# Shaping a minibinder to a deazaflavin-dependent oxidoreductase

A surface that mixes arginines with exposed hydrophobic side chains asks two things of a binder: it must cover the nonpolar patches while leaving charged groups with partners or water. This is the problem posed by the site on a nitroreductase family deazaflavin-dependent oxidoreductase from Actinomycetes. All structures and binding effects described here are computed, not measured.

Target: MTTLSPRHRIRNRIVILLHRLGLPSGPMYLLTVPGRATGRPRTTPVAPVLVDGTRYLVQAYPNADWVKNVRAAGHGILTRGRHAQPVNLVELPEPERAPILRAFPAQNPRGAGAFVRNGLVESESPEDFAAAAARCPLFRVTPR

Starting binder: SKLVKLLKSALEALKKIKKAIKQNKSRKEKQALADDLFYKNDGFFFGGDDDDDSDESSDLFAEIEKVIDELEFYVAAAEAAQ

Folding the sequences together gives this model.
């Protein structure tokens, strides 16, 4: 329902381009998931969080297209550089999200700062991130 | 504006990566430029949320040129809106 802002569109293309060139940077991976309407591959940058050896994908915006596509498909391909891994993506129920979100700021301080700057959380504290659990879809990544 | 500065910084860095590719620089040198683009522009790269239906391209050099052109367009549009 929202159109992509020019910044977000160019950001996505730059990250995708860098990965295709074999030059990944920062915490970013590419997630490729079948589109829920067309079945065609849709690719978006994501920054996984690692908690007790398991990776999770967090989205601050519950209506993001990749979230809807993951809910429909339950799987995708997670790529960093030239390494592509098929994965299952299992959505966490709300009560299980808070501990994962609590861990997010320590593992991705720059991303946590962006959440604050965009008004998505009040501060970078683990408590404020945990409090956002109700509105942040979260998926557990397992090997497929 | 903040957006214009972020877009121009990303554009400059992407042009450096294009040049390094054209000059056949080492992977380590190109990776350093990619890291520089990302970490010096994290206000640009973090935040926001939507995926995009990205077109595939078999010519990565042509793809970088397309991204540079699009970024130049958005810089011009953002400047005109000031």
């Amino acid at each position: 329902m929202t159109t992509l802002s020019p910044r977000h569109r160019i950001r996505n293309r730059i990250v995708i381009l860098l990965h295709r060139l074999g030059l990944p940077s920062g915490p970013m991976y590419l997630l490729t998931v079948p589109g829920r309407a067309t079945g065609r591959p849709r690719t978006t940058p994501v920054a996984p969080v690692l908690v007790d050896g398991t990776r999770y994908l967090v989205q601050a915006y519950p209506n993001a297209d990749w979230v809807k596509n993951v809910r429909a498909a339950g799987h995708g391909i997670l790529t960093r550089g030239r390494h592509a891994q098929p994965v299952n993506l299992v959505e966490l129920p709300e009560p299980e999200r808070a501990p994962i979100l609590r861990a997010f700021p320590a593992q991705n301080p720059r991303g946590a700062g962006a959440f604050v700057r965009n008004g998505l959380v009040e501060s970078e504290s683990p408590e404020d991130f945990a409090a956002a659990a109700a509105r942040c879809p979260l998926f557990r990544v397992t090997p497929r | 504006s903040k957006l214009v500065k972020l877009l121009k910084s990303a554009l400059e860095a992407l042009k450096k990566i294009k040049k390094a590719i054209k000059q056949n620089k080492s992977r380590k040198e190109k990776q350093a430029l990619a890291d520089d683009l990302f970490y010096k522009n994290d206000g640009f790269f973090f935040g926001g949320d939507d995926d995009d239906d990205s077109d595939e391209s078999s010519d990565l050099f042509a793809e970088i040129e397309k991204v540079i052109d699009e970024l130049e367009f958005y810089v011009a549009a953002a400047e005109a809106a000031q």

The 82-residue minibinder starts with three helices around the target helix spanning Pro6 to Leu21. A long loop between binder helices 2 and 3, rich in phenylalanine and aspartate, reaches toward target Arg42, Trp66 and Arg110. Each candidate is built on and compared with the reference, the best design up to that point.

## 1. Ala34→Pro

With Ala34→Pro, predicted affinity is far lower. In binder helix 2, Ala34 rests on target Leu18 and makes a backbone hydrogen bond to target Ser25. The candidate cannot be placed reliably on the target. Proline lacks an amide hydrogen and probably distorts this helix.

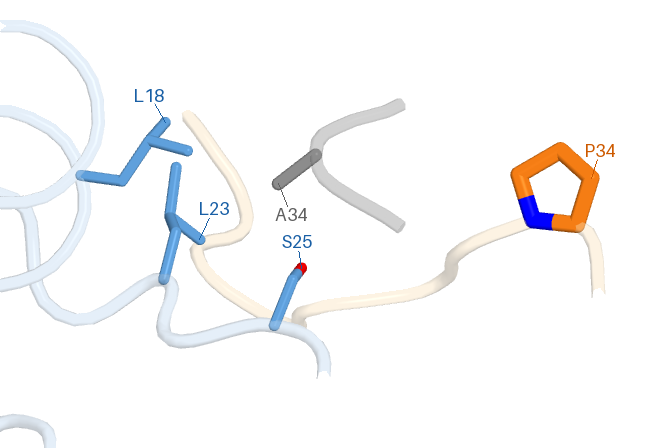
Ala34→Pro overlaid on the earlier pose near target Leu18, Leu23 and Ser25, with the old side chain gray, the new one orange and target residues blue. Throughout, dashed lines are the polar contacts of just the one model drawn; some don't hold up in repeat predictions, and the text doesn't count them.

## 2. Phe46→Ala, Asp50→Glu, Asp52→Ala

Predicted affinity falls with the loop replacements Phe46→Ala, Asp50→Glu and Asp52→Ala. Binder Phe46 lies against target Pro27, Arg110, Gly111 and Ala114, and both aspartates touch target Leu4. Their successors only graze the target, and binder Asp42 loses its salt bridge to target Arg110. Removing the ring is a plausible cause, though it is not tested alone.

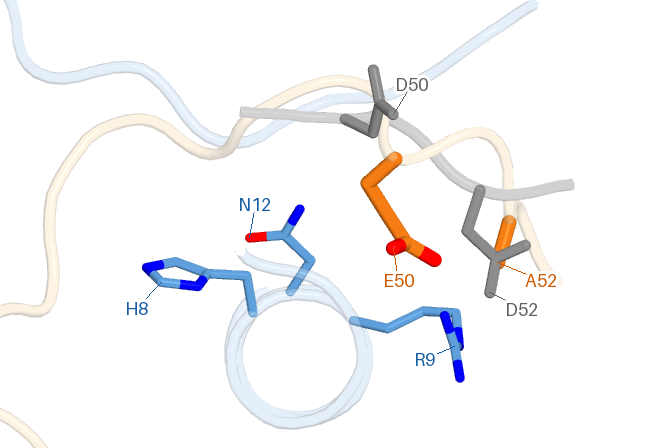
Asp50→Glu and Asp52→Ala near target His8, Arg9 and Asn12, with the old binder overlaid on the new pose.

## 3. Glu63→Leu

Glu63→Leu is predicted to be neutral. This helix 3 position gives up a salt bridge to target Arg13 but stays against target Leu17, while binder Leu37 gains contact with target Ile14 and Leu18. Nonpolar packing may offset the lost charge pair. The starting design remains the reference.

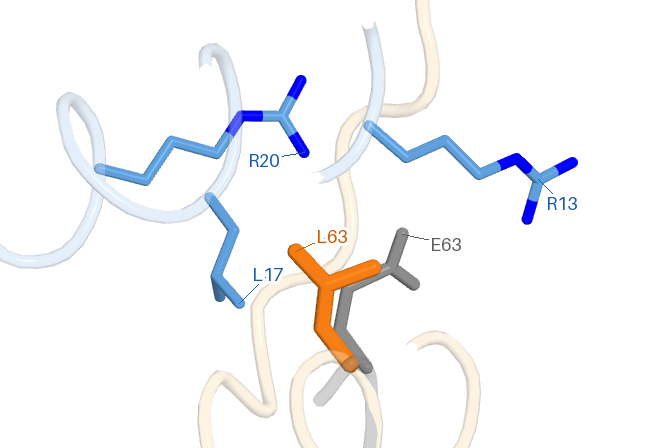
Glu63→Leu beside target Arg13, Leu17 and Arg20.

## 4. Gly47→Arg

Gly47→Arg is predicted to be deleterious. The loop glycine's backbone hydrogen bond to target Arg11 gives way to contact with target His8 and a hydrogen bond to target Asn118. However, the arginine lies close to target Arg7, and binder Phe44 and Phe46 lose some packing. Charge repulsion and bulk probably outweigh the gains.

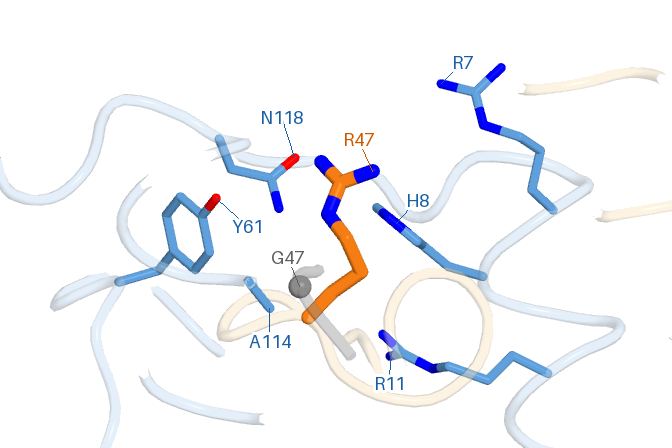
Gly47→Arg among target Arg7, His8, Arg11 and Asn118.

## 5. Asp35→Phe, Asp52→His, Tyr74→Val

Combining Asp35→Phe, Asp52→His and Tyr74→Val makes predicted affinity much lower. Position 35 in helix 2 is marginal to the interface before and after. In the loop, His52 leaves target Leu4 for Ile16 and pairs backbones with target Thr43. In helix 3, valine fails to keep the tyrosine's contacts with target Pro6 and Ile10. Uncovering that patch may hurt, but the effects cannot be separated.

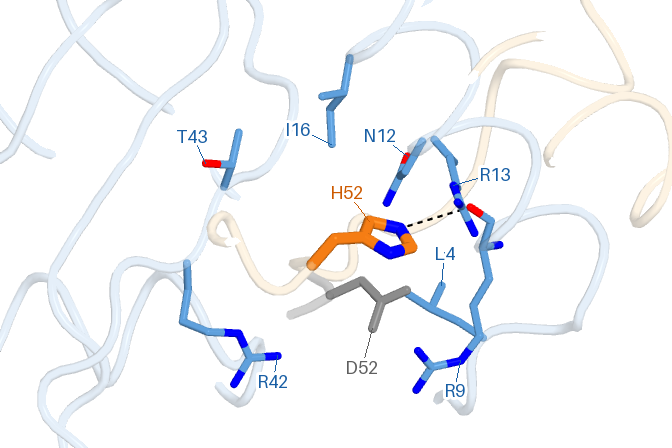
Asp52→His near target Leu4, Ile16 and Thr43.

## 6. Phe45→Met

Predicted affinity is essentially unchanged by Phe45→Met. The loop methionine keeps the ring's packing on target Arg11 and Ile14, though not the contact with Val15 or the backbone hydrogen bond to Arg11. A flexible hydrophobic chain appears adequate here, but the reference keeps phenylalanine.

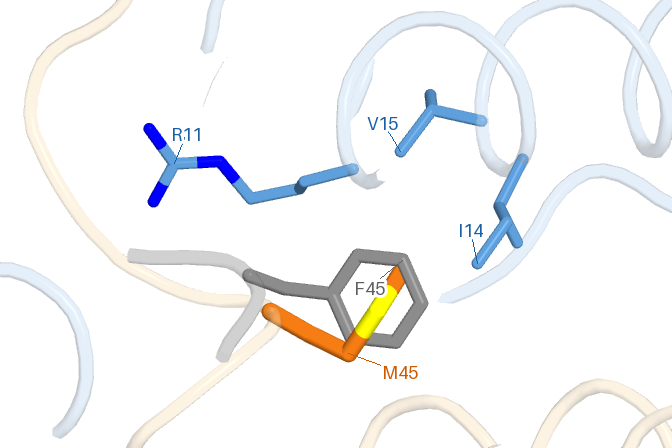
Phe45→Met beside target Arg11, Ile14 and Val15.

## 7. Arg27→Met

For Arg27→Met, predicted affinity stays level. In helix 2, a hydrogen bond to the backbone of target Gly22 is exchanged for packing against target Gly22 and Leu23. The two kinds of contact seem comparable in value, and the replacement is not retained.

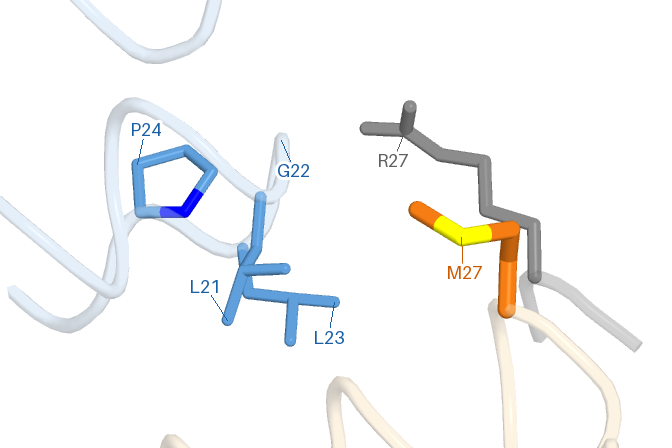
Arg27→Met next to target Gly22 and Leu23.

## 8. Phe38→Trp, Tyr39→Asp, Glu63→Leu

Together, Phe38→Trp, Tyr39→Asp and Glu63→Leu are predicted to be neutral. In helix 2, Trp38 still covers target Ser25 through Met28 and also reaches Arg110. Asp39 trades the tyrosine's packing on target Gly26 and Arg110 for a salt bridge to that arginine. Leu63 leaves target Arg13 and lies on Leu17 and Arg20. Binder Asp42 and Phe46 stop packing on target Arg110, so gains and losses may cancel. The reference stands.

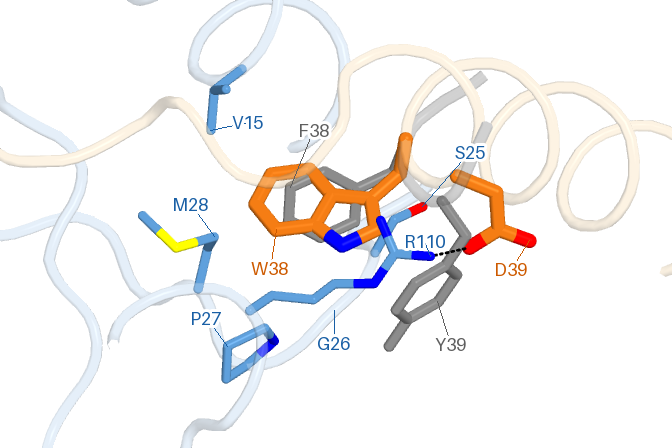
Phe38→Trp and Tyr39→Asp near target Ser25 through Met28 and Arg110.

## 9. Ile64→Met

Ile64→Met leaves predicted affinity about the same. Either side chain packs from helix 3 onto target Leu17, suggesting that this contact tolerates different hydrophobic shapes. Isoleucine stays.

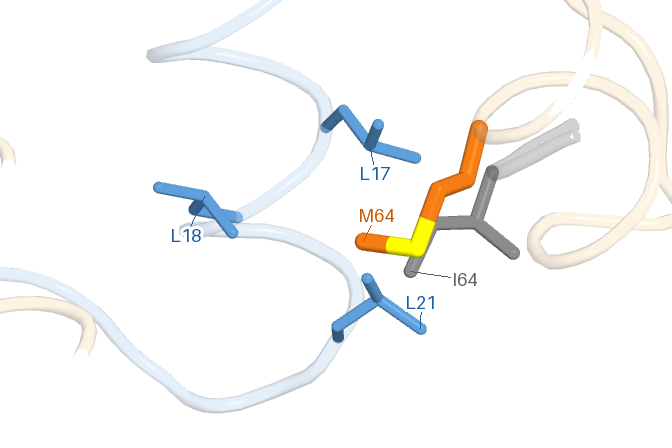
Ile64→Met near target Leu17, Leu18 and Leu21.

## 10. Phe46→Trp

The replacement Phe46→Trp is predicted to be neutral. The larger loop ring keeps target Pro27, Gly111 and Ala114, leaves Arg110, and adds Met28, Ala47 and Asn108. There is apparently room for it, but the broader contact brings no predicted advantage, and the reference is unchanged.

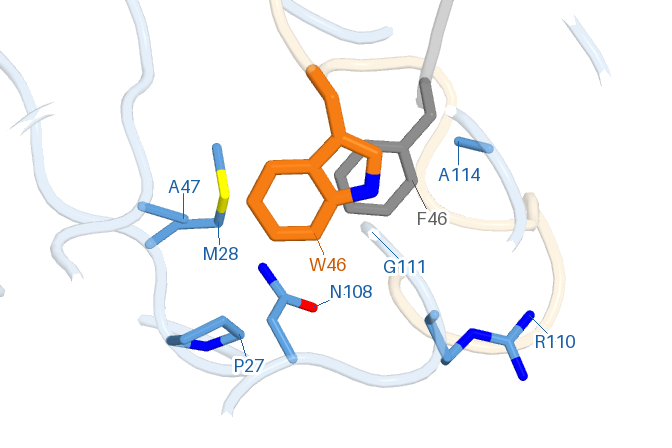
Phe46→Trp among target Pro27, Met28, Asn108 and Ala114, with the old binder overlaid on the new pose.

## 11. Gly47→Ser, Glu63→Leu, Lys66→Ser

Predicted affinity rises with Gly47→Ser, Glu63→Leu and Lys66→Ser, and this candidate becomes the reference. Loop position 47 exchanges its backbone bond to target Arg11 for a hydrogen bond to the backbone of target Val58. In helix 3, Leu63 packs on target Leu17 and Arg20 instead of pairing with Arg13. Ser66 hydrogen-bonds to that arginine, which the lysine only brushed. Binder Asp42 also gains a salt bridge to target Arg117.

Small, uncharged hydrogen-bonding groups plausibly suit these arginine-rich surroundings. Since Glu63→Leu alone is predicted to be neutral, the serines probably contribute, but neither is isolated.

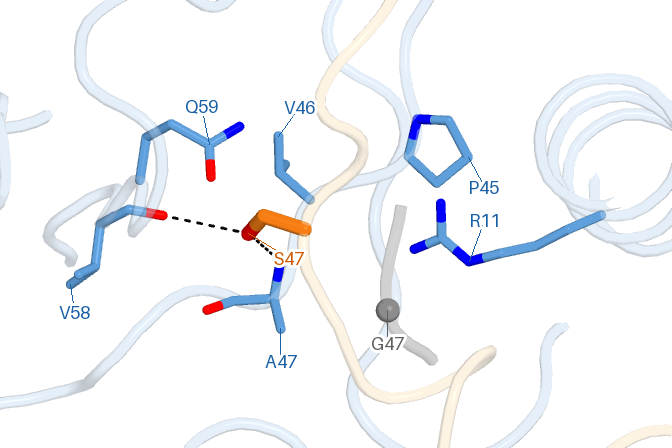
Gly47→Ser near target Arg11, Val58 and Gln59, with the old binder overlaid on the new pose.

## 12. Asp42→Glu

Predicted affinity is lower with Asp42→Glu. In the reference, this loop aspartate forms salt bridges with target Arg110 and Arg117. Glutamate holds only Arg110, and binder Tyr39 loses its contacts with that arginine. The extra methylene probably misplaces the carboxylate.

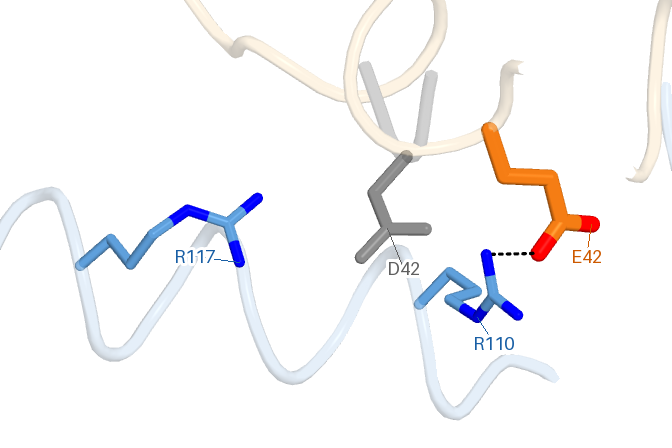
Asp42→Glu with target Arg110 and Arg117.

## 13. Gln31→Phe, Phe46→Tyr, Glu70→Leu

The set Gln31→Phe, Phe46→Tyr and Glu70→Leu is predicted to be strongly deleterious. In the reference, Gln31 of helix 2 hydrogen-bonds to the backbone of target Pro24, and Glu70 of helix 3 pairs with target Arg9 and Arg13. Loop Phe46 now sits among target Ala60, Tyr61, Ala114, Phe115 and Leu120. The candidate yields no dependable binding arrangement. Removing polar partners or pushing a hydroxyl into a hydrophobic pocket could each be responsible.

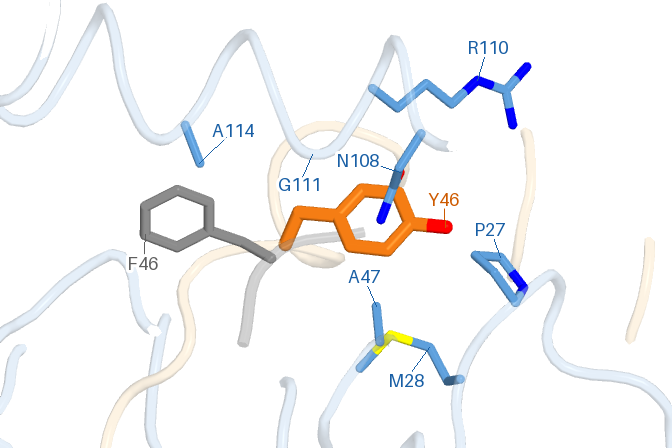
Phe46→Tyr with target Pro27, Met28, Asn108 and Ala114.

## 14. Phe38→Ser, Asn41→Pro, Leu60→Tyr

Predicted affinity falls steeply with Phe38→Ser, Asn41→Pro and Leu60→Tyr. Serine in helix 2 gives up the ring's coverage of target Ser25 through Met28, and Pro41 loses the asparagine's hydrogen bond to target Arg7. Binder Asp42 also lets go of target Arg110. In helix 3, Tyr60 preserves the packing on target Arg20 and Leu21, so the other two replacements are likelier causes.

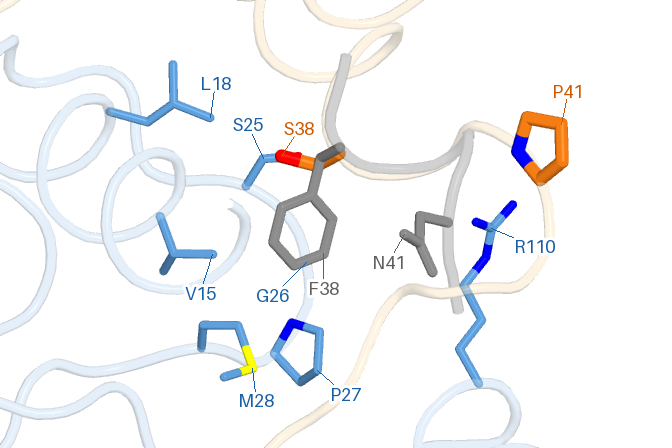
Phe38→Ser and Asn41→Pro near target Ser25 through Met28 and Arg110.

## 15. Asp42→Gln

Asp42→Gln is predicted to be deleterious. The neutral amide still touches target Arg110 but forms neither of the aspartate's salt bridges. Like glutamate, it loses target Arg117, suggesting that this loop position needs a charge held on a short side chain.

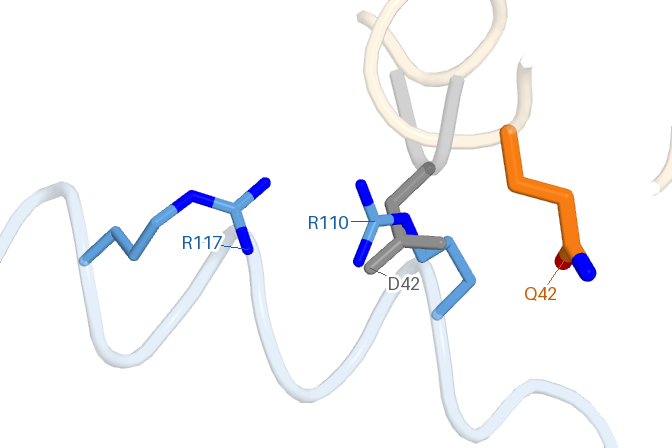
Asp42→Gln with target Arg110 and Arg117.

## 16. Ser54→Asp

With Ser54→Asp, predicted affinity falls. The loop serine pairs backbones with target Pro41 and hydrogen-bonds to target Thr43, whereas aspartate makes no lasting contact. Binder Phe46 also slips off target Ala114 and Phe115. The serine may therefore help hold the wider loop in place.

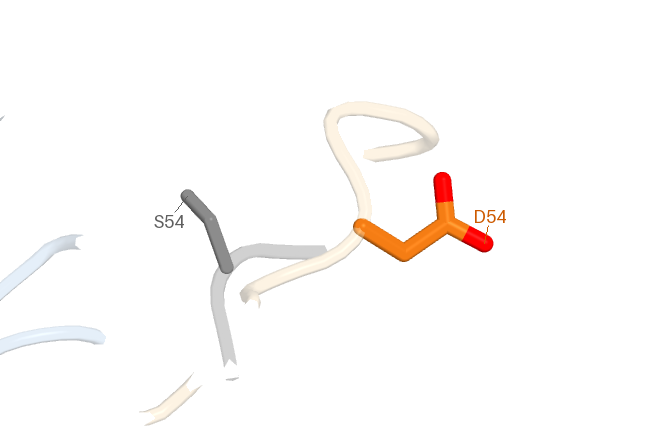
Ser54→Asp with the old binder overlaid on the new pose and no target residue close enough to draw.

## 17. Asp52→Ser

Predicted affinity is higher with Asp52→Ser, which is carried into the new reference. This loop position loses a salt bridge to target Arg9 but keeps its backbone pairing with target Thr43. Binder Ser47 switches from target Val58 to hydrogen bonds with Trp66 and the Pro45 backbone, and binder Asp49 pairs backbones with target Asp65.

Removing a charge from a run of aspartates may let the loop settle better. Alanine and histidine also remove it, but their accompanying replacements obscure any effect.

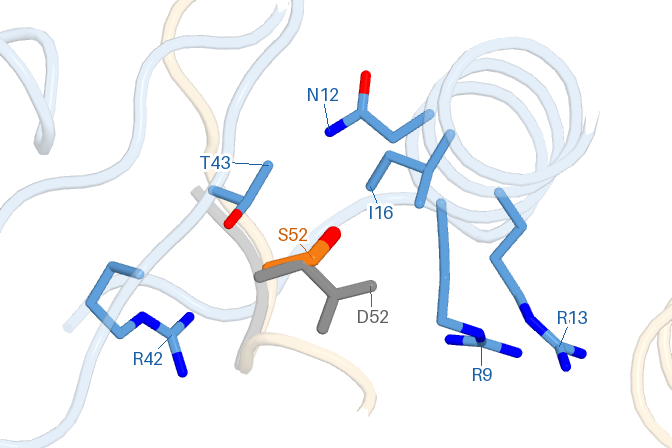
Asp52→Ser near target Arg9, Arg42 and Thr43.

## 18. Ile21→Leu, Gln31→Arg, Ser54→Glu

Ile21→Leu, Gln31→Arg and Ser54→Glu together give a far lower predicted affinity. Position 21 in helix 1 stays against target Leu21. In helix 2, Arg31 keeps the glutamine's contacts with target Leu23 and Pro24 and adds a hydrogen bond to Ser25. Loop Glu54, however, abandons target Pro41 and Thr43. This echoes Ser54→Asp and makes position 54 the leading suspect, without proving it.

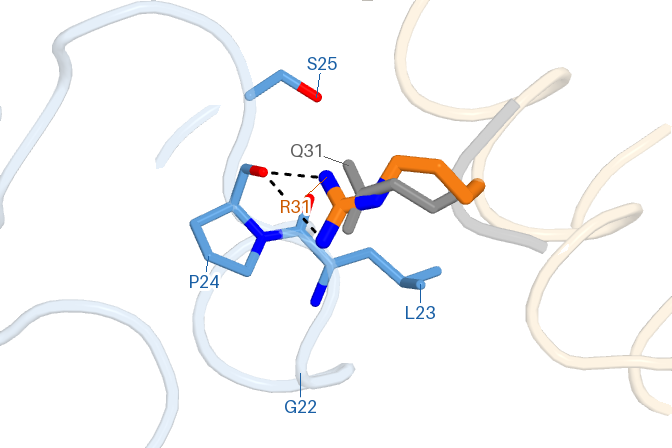
Gln31→Arg beside target Leu23, Pro24 and Ser25.

## The resulting design

Candidate 17 is the best overall, carrying Gly47→Ser, Asp52→Ser, Glu63→Leu and Lys66→Ser. Its interface is modelled with confidence, and its predicted affinity is far higher than that of the starting binder.

Final binder: SKLVKLLKSALEALKKIKKAIKQNKSRKEKQALADDLFYKNDGFFFSGDDDSDSDESSDLFALIESVIDELEFYVAAAEAAQ

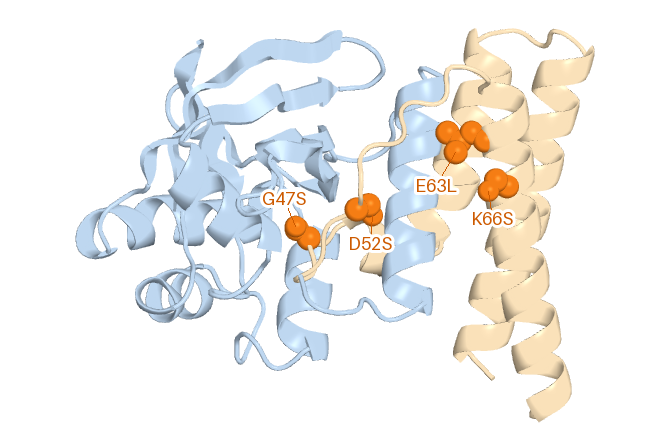
The final complex, with the target pale blue, the binder pale orange and side chains that differ from the start shown as orange spheres.

## What the target wants

The predictions favor hydrophobic coverage of target Ile10, Ile14, Leu17, Leu18 and Leu21, supplied by binder residues including Ala34, Phe44, Leu60, Leu63, Ile64 and Tyr74. Large nonpolar side chains appear to suit binder position 38, over the target's Ser25 to Met28 loop, and position 46, near target Ala114 and Phe115. Positions 27, 45 and 64 tolerate methionine without predicted gain.

Polar contacts depend on placement. The models prefer aspartate at binder position 42, where it reaches target Arg110 and Arg117, and retain Glu70 opposite target Arg9 and Arg13. They favor serine at binder positions 52 and 54 along the target's Pro41 to Thr43 strand, and, as part of a combination, at 47 and 66.

The predictions argue against proline at binder position 34, arginine at 47, a longer side chain at 42 and an acid at 54. Shrinking the aromatics at 38, 46 or 74 also looks risky, though that evidence comes only from combined replacements.